# Shaping a nanobody to a strand edge and its charged rim

How does a binder engage a surface that mixes greasy side chains, backbone hydrogen-bonding groups and charges of both signs? Burying nonpolar atoms is useful, but each polar group stripped of water needs a new partner. This is the problem posed by the UPF0235 protein COY07_02810, from candidate phyla bacteria. All structures and outcomes here are computational, so every shift in binding is predicted, not measured.

Target: MNTKIVQLIEDLKAKSPLYIRVKVLPKSPKNEVVEVMEDGTYKIRIAAPAEGGKANAELIKFLKKALGANKITILSGKADRLKLIKVT

Starting nanobody: QVQLQESGGGLVQAGGSLRLSCTVSGRTSSRSIFGWFRQAAGKGREFVAAMTLSSGNTYHTDSVKGRFTISKDSAKNTMYLQMNSLKPEDTAVYYCAHSTNIGAYDFAESYANWGQGTQVTVSS

Predicted complex (target, then binder):
Amino acid sequence: MNTKIVQLIEDLKAKSPLYIRVKVLPKSPKNEVVEVMEDGTYKIRIAAPAEGGKANAELIKFLKKALGANKITILSGKADRLKLIKVT
Amino acid sequence: QVQLQESGGGLVQAGGSLRLSCTVSGRTSSRSIFGWFRQAAGKGREFVAAMTLSSGNTYHTDSVKGRFTISKDSAKNTMYLQMNSLKPEDTAVYYCAHSTNIGAYDFAESYANWGQGTQVTVSS
Repeated sequence: MNTKIVQLIEDLKAKSPLYIRVKVLPKSPKNEVVEVMEDGTYKIRIAAPAEGGKANAELIKFLKKALGANKITILSGKADRLKLIKVT
Repeated sequence: QVQLQESGGGLVQAGGSLRLSCTVSGRTSSRSIFGWFRQAAGKGREFVAAMTLSSGNTYHTDSVKGRFTISKDSAKNTMYLQMNSLKPEDTAVYYCAHSTNIGAYDFAESYANWGQGTQVTVSS
């Protein structure tokens, strides 16, 4: 199991809602957390194109399943690679 | 639970300096981040600066970069905000806060623990 995903699951259990900053890499072969950047941003590959909200929809689906979350909300950056995400 | 107590606020002339202290007690973790926020009258809380506990990385909002420096003294469990070249616009109640959510360091709602605040007033 990805250690970065495990940490987010633990963070969500400890405090909900959980807020994370994500940098999306669209048009990737798979969904995966690549790294946590020095400023705490989660760099995430998304297996969907950026257009038409497709990458956003895939990001939400990926995070909900990976974290066991009830809801994923993009608070800012819907048209931007850099997003603030609320996890509940 | 992490508990926070600010001190060092007061009245200072424009161009002057002031150092705020935030005494930290309770259990922290390797993922702890401490933030300074400020709230001017009639406004929301604004991010000022933050420091990660373990790595010592620091973050500053643009309007204070080069003037304010966040630091720590681990032996005293104290975080500091050194404020130089103070301006009347820096007048606010300053709050120290704690989170384990480094990625949202500039988002006040991500911080779980808050001090009571200390008033800083910069006169012209």

Numbering is sequential along each chain, without an antibody scheme. Initially, the nanobody's CDR3 loop lies against target strand residues Y19, R21, L75 and L84. CDR2 meets the target loop at E38 and D39, and CDR1 reaches helix residues Q7 and D11. Each design modifies the reference, the best binder so far, and is compared with it.

## S110G

What happens when CDR3 loses a small polar side chain?

Result: The calculation is indifferent to S110G, and the reference stays. Serine and glycine both merely graze target Y19, so the hydroxyl appears to contribute little.

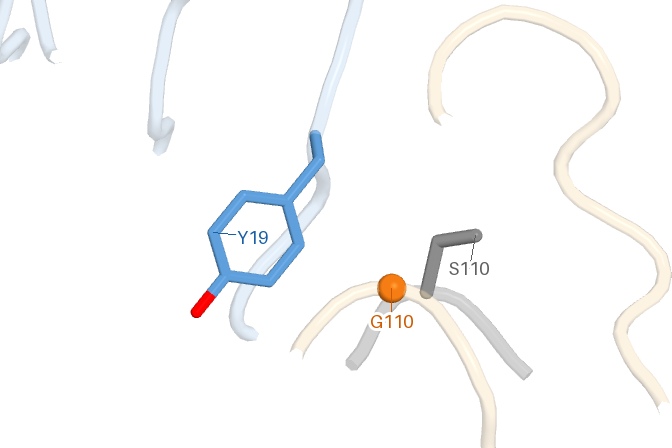
S110G near target Y19, with the old side chain in gray, the new in orange and target residues in blue. Throughout, dashed lines are the polar contacts of just the one model drawn; the text follows the consensus of the predictions, so the two can differ.

## G103F/S110G

How does the same change fare alongside a phenylalanine at CDR3 position 103?

Result: The pair is disfavored by the calculation. Binder G103 has a backbone hydrogen bond to target R21, while the variant cannot be placed reliably. Since S110G alone is neutral, the bulky ring is the likelier cause.

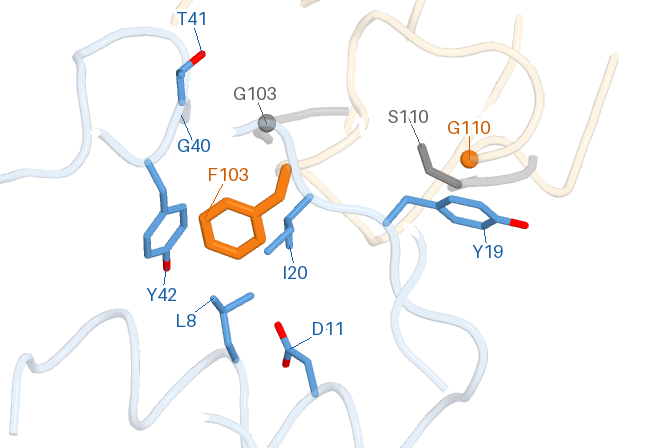
G103F/S110G, with target residues including D11, Y19, I20 and Y42.

## Y59L/F107W

What follows from exchanging aromatic residues in CDR2 and CDR3?

Result: The calculation disfavors Y59L/F107W and finds no dependable binding geometry. Binder Y59 rests on target D39 and hydrogen-bonds to the E38 backbone, a bond leucine's side chain cannot make. Binder F107 covers target Y19, L75 and L84, where tryptophan may fit differently. Either change could be responsible.

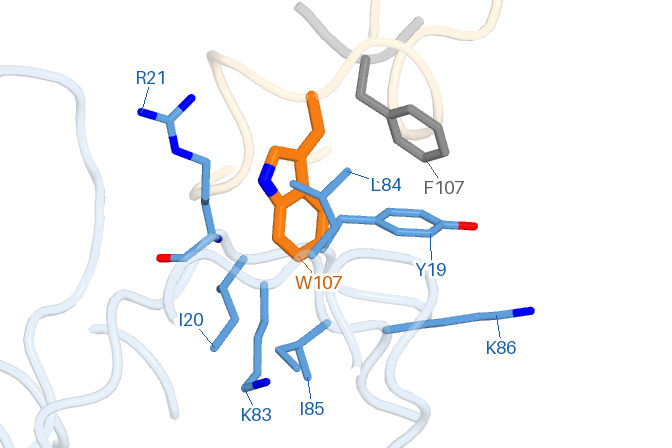
F107W, with target residues including Y19, R21 and L84.

## F107H

How does histidine compare with phenylalanine at binder position 107?

Result: F107H is disfavored, and its placement is uncertain. A smaller, more polar ring is probably a poorer partner for the hydrophobic patch of target Y19, L75 and L84.

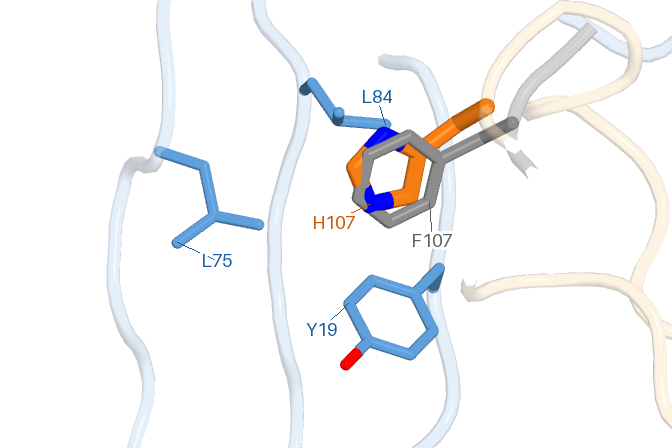
F107H beside target Y19, L75 and L84.

## R31G/F107H

What if that histidine comes with a glycine in CDR1?

Result: This combination is also disfavored, with no trustworthy model of the complex. Glycine cannot reproduce binder R31's salt bridge to target D11 or its packing against Q7. But F107H is unfavorable alone, so the cost of removing arginine remains unclear.

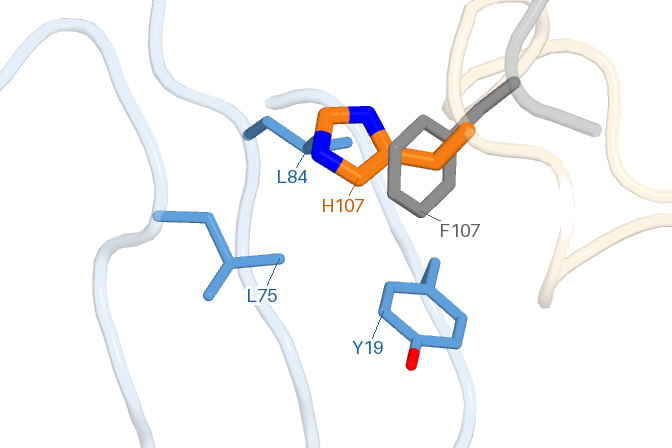
The F107H change of this pair, with target Y19, L75 and L84.

## T52F/N101I

What do hydrophobic replacements for two polar residues in CDR2 and CDR3 do?

Result: The calculation strongly favors T52F/N101I, which becomes the reference. Binder T52 has no persistent contact, whereas F52 lies against target D39 and G40. Binder I101 gives up asparagine's hydrogen bond to the target Y19 backbone and instead packs against D11 and K15. Even charged residues offer carbon surface to cover.

Nearby contacts shift too. Binder A104 trades packing on target Y19 for packing on R21 and forms a backbone-to-backbone hydrogen bond with Y19. Binder E109 gains a backbone bond to target K15, while G103 loses its bond to R21. This comparison cannot divide the credit between the two changes.

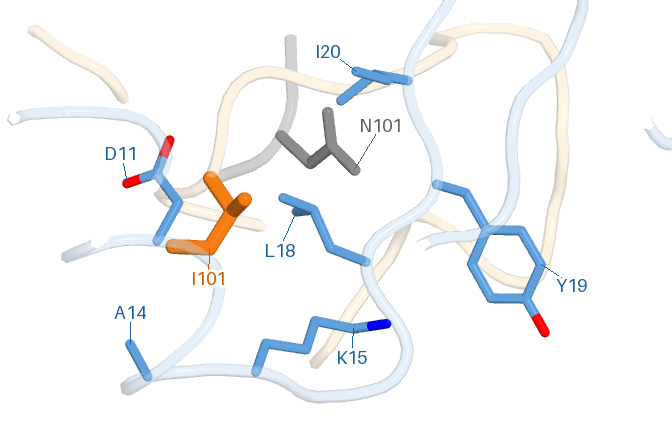
N101I among target D11, A14, K15, L18, Y19 and I20.

## S110E

What is the effect of a negative charge at binder position 110?

Result: S110E is strongly disfavored. Serine only brushes target K15 and Y19, and glutamate leaves the binding geometry unresolved. A nearby lysine evidently does not guarantee a useful salt bridge; the contacts do not explain the penalty.

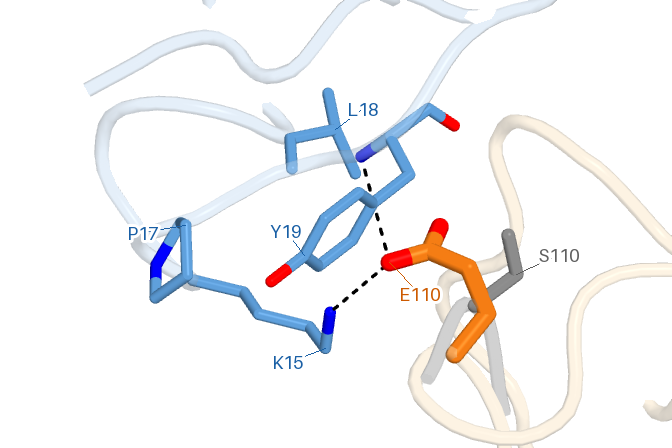
S110E near target K15, P17, L18 and Y19.

## F52K

How does a lysine in CDR2 fare near the acidic target loop?

Result: The calculation disfavors F52K. Phenylalanine's packing against target D39 and G40 gives way to a glancing contact with E38. Three other contacts disappear: binder R31 with target Q7, I102 with G40, and A104 with R21. The ring may help seat the neighboring loops.

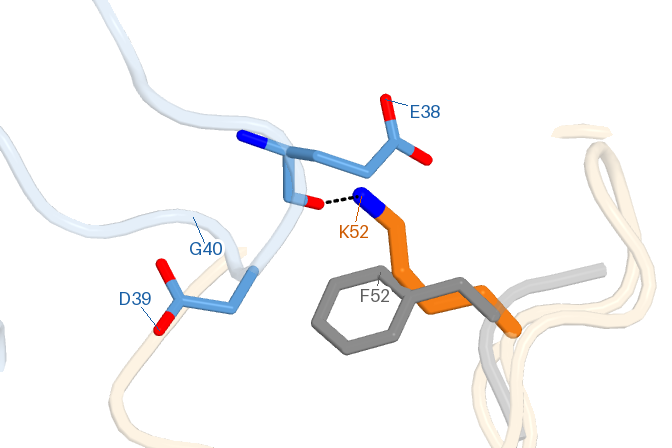
F52K beside target E38, D39 and G40.

## A104L/A112V

What happens when two CDR3 alanines grow?

Result: A104L/A112V is disfavored despite new contacts. Binder L104 keeps the backbone bond to target Y19 and extends its packing from R21 to Y19, I20 and L84. Binder V112 presses against target K15, which alanine only skims, and I102 reaches V36 and Y42. However, binder Y105 loses target D39 and F107 loses L84, suggesting that the added bulk displaces useful packing.

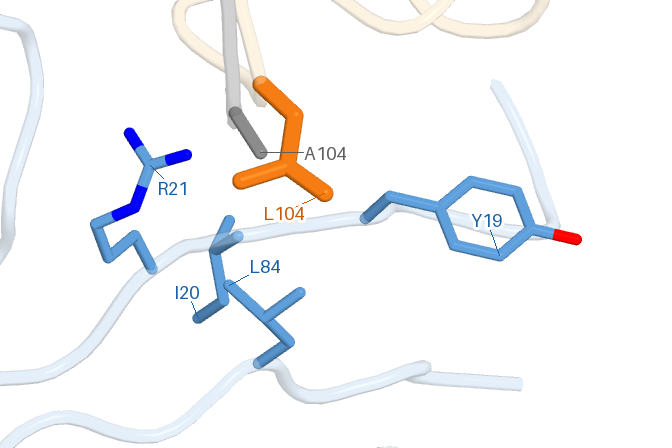
A104L with target Y19, I20, R21 and L84.

## D106S/S110Y

What comes of removing a CDR3 charge while adding a ring nearby?

Result: The calculation strongly disfavors this pair and settles on no reliable complex. Serine cannot replace binder D106's salt bridge to target R21, and tyrosine adds bulk where S110 hardly meets K15 and Y19. Both are plausible costs, but neither is isolated.

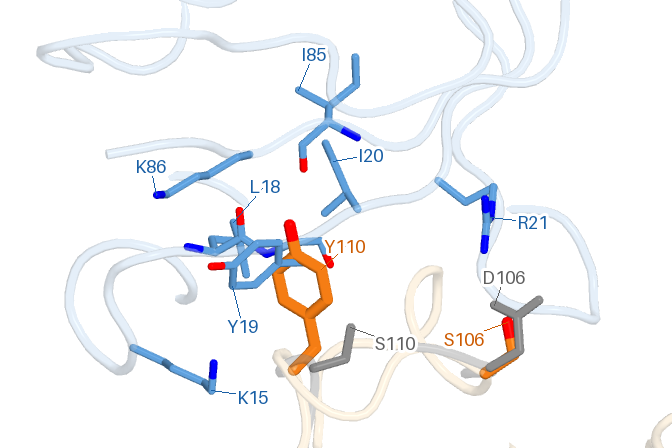
D106S/S110Y laid onto the reference pose, with target residues including K15, Y19 and R21.

## F52N

How does an amide compare with the ring at binder position 52?

Result: F52N is disfavored. Asparagine makes no lasting contact in place of the packing against target D39 and G40. Binder I102 again loses target G40, and A104 shifts from R21 to I20, consistent with the ring supporting CDR3.

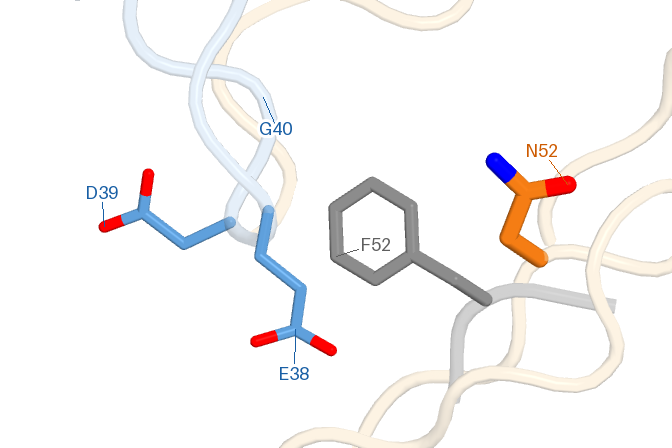
F52N near target E38, D39 and G40.

## A104L

What does leucine at binder position 104 do by itself?

Result: Alone, A104L is strongly disfavored. It again keeps the backbone bond and touches target Y19, I20, R21 and L84, while binder F107 loses L84. Leucine may compete with that phenylalanine for space. The milder outcome of A104L/A112V suggests that valine offsets some of the cost.

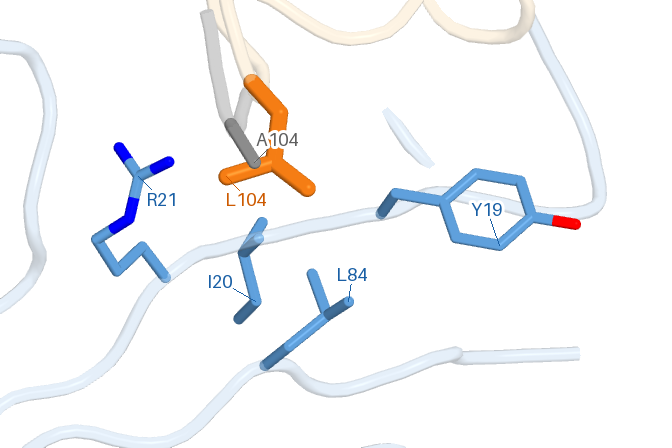
A104L on its own, with target Y19, I20, R21 and L84.

## F52S

What if binder position 52 carries a serine?

Result: The calculation strongly disfavors F52S. Serine has no stable hold on the target loop at D39 and G40. Binder R31 loses target Q7, I102 loses G40, and A104 moves from R21 to I20. Once more, removing the ring appears to unsettle more than its own contacts.

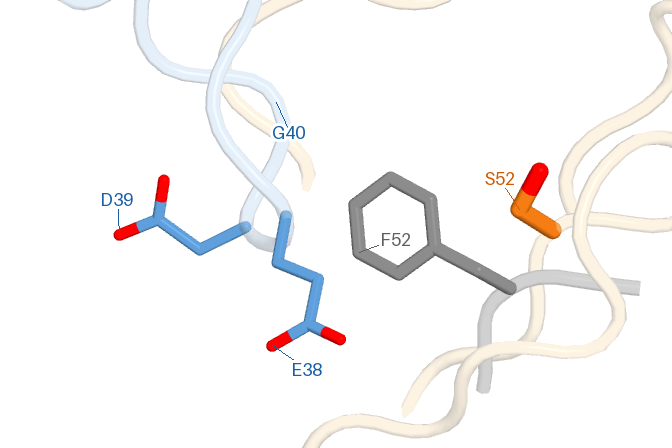
F52S near target E38, D39 and G40.

## G103L

How does an aliphatic side chain fare at CDR3 position 103?

Result: G103L is disfavored. Glycine lightly touches target Y19 and I20, and leucine only skims Y19, while binder E109 loses its backbone bond to K15. The nonpolar bulk seems to disturb the loop without earning useful packing.

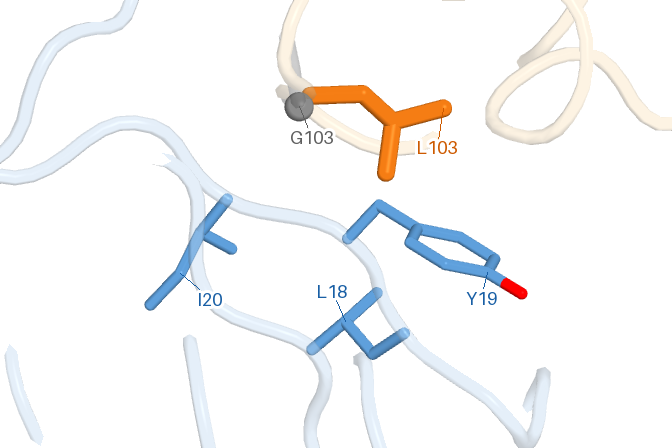
G103L beside target L18, Y19 and I20.

## I101K/E109V

What follows from adding a positive charge to CDR3 and removing a negative one?

Result: This design is strongly disfavored, and its position on the target is uncertain. In the reference, binder I101 packs against target D11 and K15, while E109 lies on Y19 and bonds to K15 through its backbone. Lysine might be repelled by K15, or valine might alter the loop, but the effects cannot be separated.

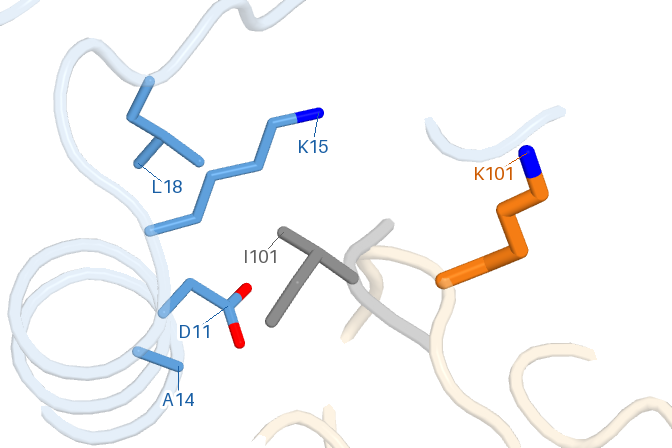
I101K with target D11, A14, K15 and L18.

## R31K/F107L

How do changes that preserve charge in CDR1 and hydrophobicity in CDR3 perform?

Result: The calculation disfavors R31K/F107L. Binder K31 loses arginine's salt bridge to target D11 and only grazes Q7. Binder L107 keeps the contacts with target Y19 and L84, and I102 gains V36. The missing salt bridge is the most visible loss, though leucine may also contribute.

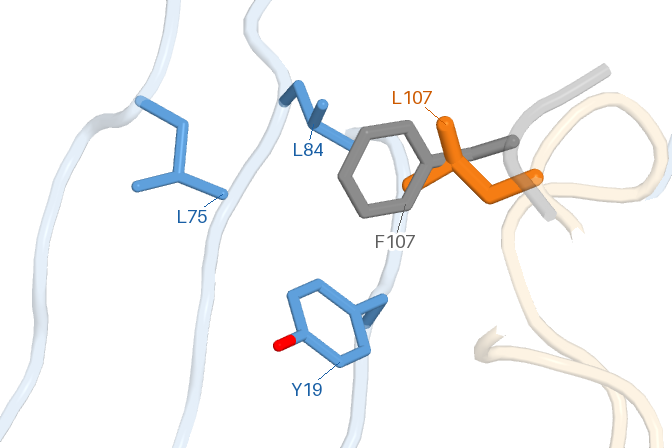
F107L beside target Y19, L75 and L84.

## F52T/T100P

What happens when threonine returns to CDR2 and a proline enters CDR3?

Result: The calculation neither favors nor disfavors the pair, so the reference stays. Binder T52 loses the packing against target D39 and G40, I102 loses G40, and A104 shifts from R21 to Y19 and I20. Binder P100 packs against target K15, where threonine has no regular contact. Given the other replacements of F52, proline may be compensating, although neither change is tested alone.

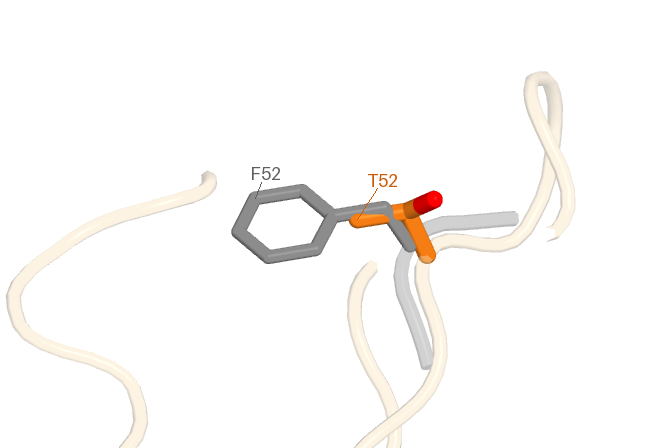
F52T, with the old binder laid onto the new pose and no target residue close enough to draw.

## G103Q

What does a long, polar side chain do at binder position 103?

Result: G103Q is favored by the calculation and becomes the reference. Where glycine scarcely meets the target, glutamine packs against K15, L18 and Y19 and hydrogen-bonds to both K15 and the Y19 backbone. Its flexible stem and terminal amide appear to suit this mixed surface, supplying bonds that leucine and phenylalanine side chains cannot.

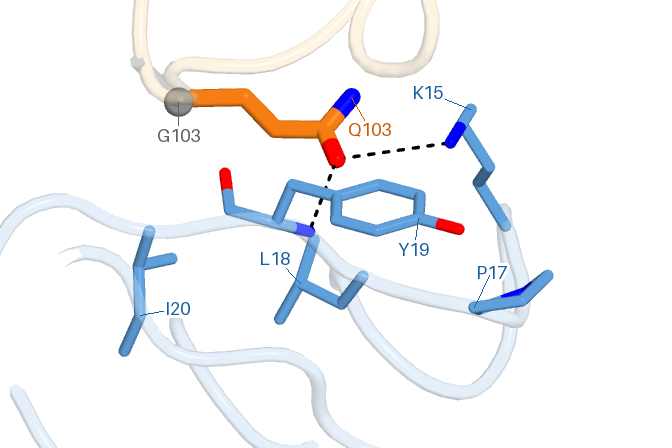
G103Q among target K15, P17, L18, Y19 and I20.

## A104G

What is the effect of removing the methyl group at binder position 104?

Result: The calculation strongly disfavors A104G and yields no dependable placement. Alanine packs against target R21 while its backbone bonds to Y19. Glycine removes that packing surface and may loosen the backbone. Together with the leucine results, this suggests a narrow size preference.

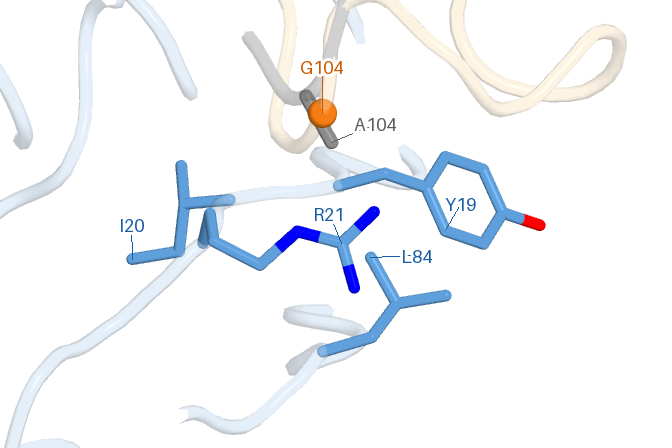
A104G laid onto the reference pose, with target Y19, I20, R21 and L84.

## What the predictions favor at this site

The best design carries T52F/N101I/G103Q. It is strongly favored over the starting nanobody, and its interface is predicted with confidence.

Final nanobody: QVQLQESGGGLVQAGGSLRLSCTVSGRTSSRSIFGWFRQAAGKGREFVAAMFLSSGNTYHTDSVKGRFTISKDSAKNTMYLQMNSLKPEDTAVYYCAHSTIIQAYDFAESYANWGQGTQVTVSS

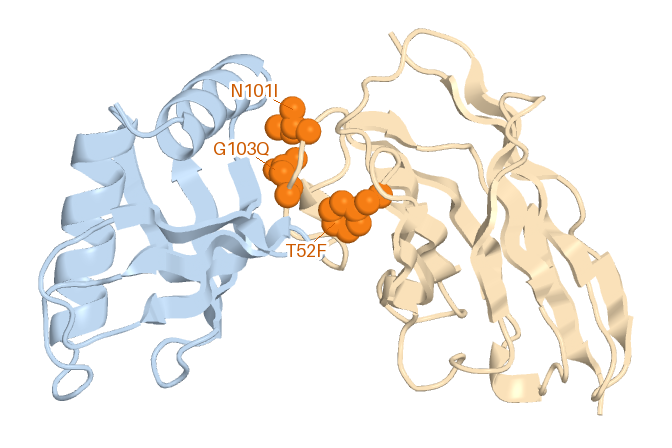
The final complex, with the target in pale blue, the binder in pale orange and the changed side chains as orange spheres.

Along the target strand, the predictions favor a CDR3 that combines hydrogen bonding with close packing: glutamine at binder position 103 to reach K15 and the Y19 backbone, alanine at 104 against R21, and phenylalanine at 107 over Y19, L75 and L84. At the target's acidic loop, they favor a ring at binder position 52 against D39 and G40, with N57 and Y59 hydrogen-bonding to E38.

The favored design also keeps binder I101 against target D11 and K15, E109 against K15 and Y19, and salt bridges from binder R31 to target D11 and binder D106 to target R21. These binder positions are only changed in pairs, so their individual importance is less certain.

The predictions argue against lysine, asparagine or serine at binder position 52, nonpolar bulk at 103, leucine or glycine at 104, histidine at 107 and glutamate at 110. They favor added side chains that find partners on the target without displacing the contacts around them.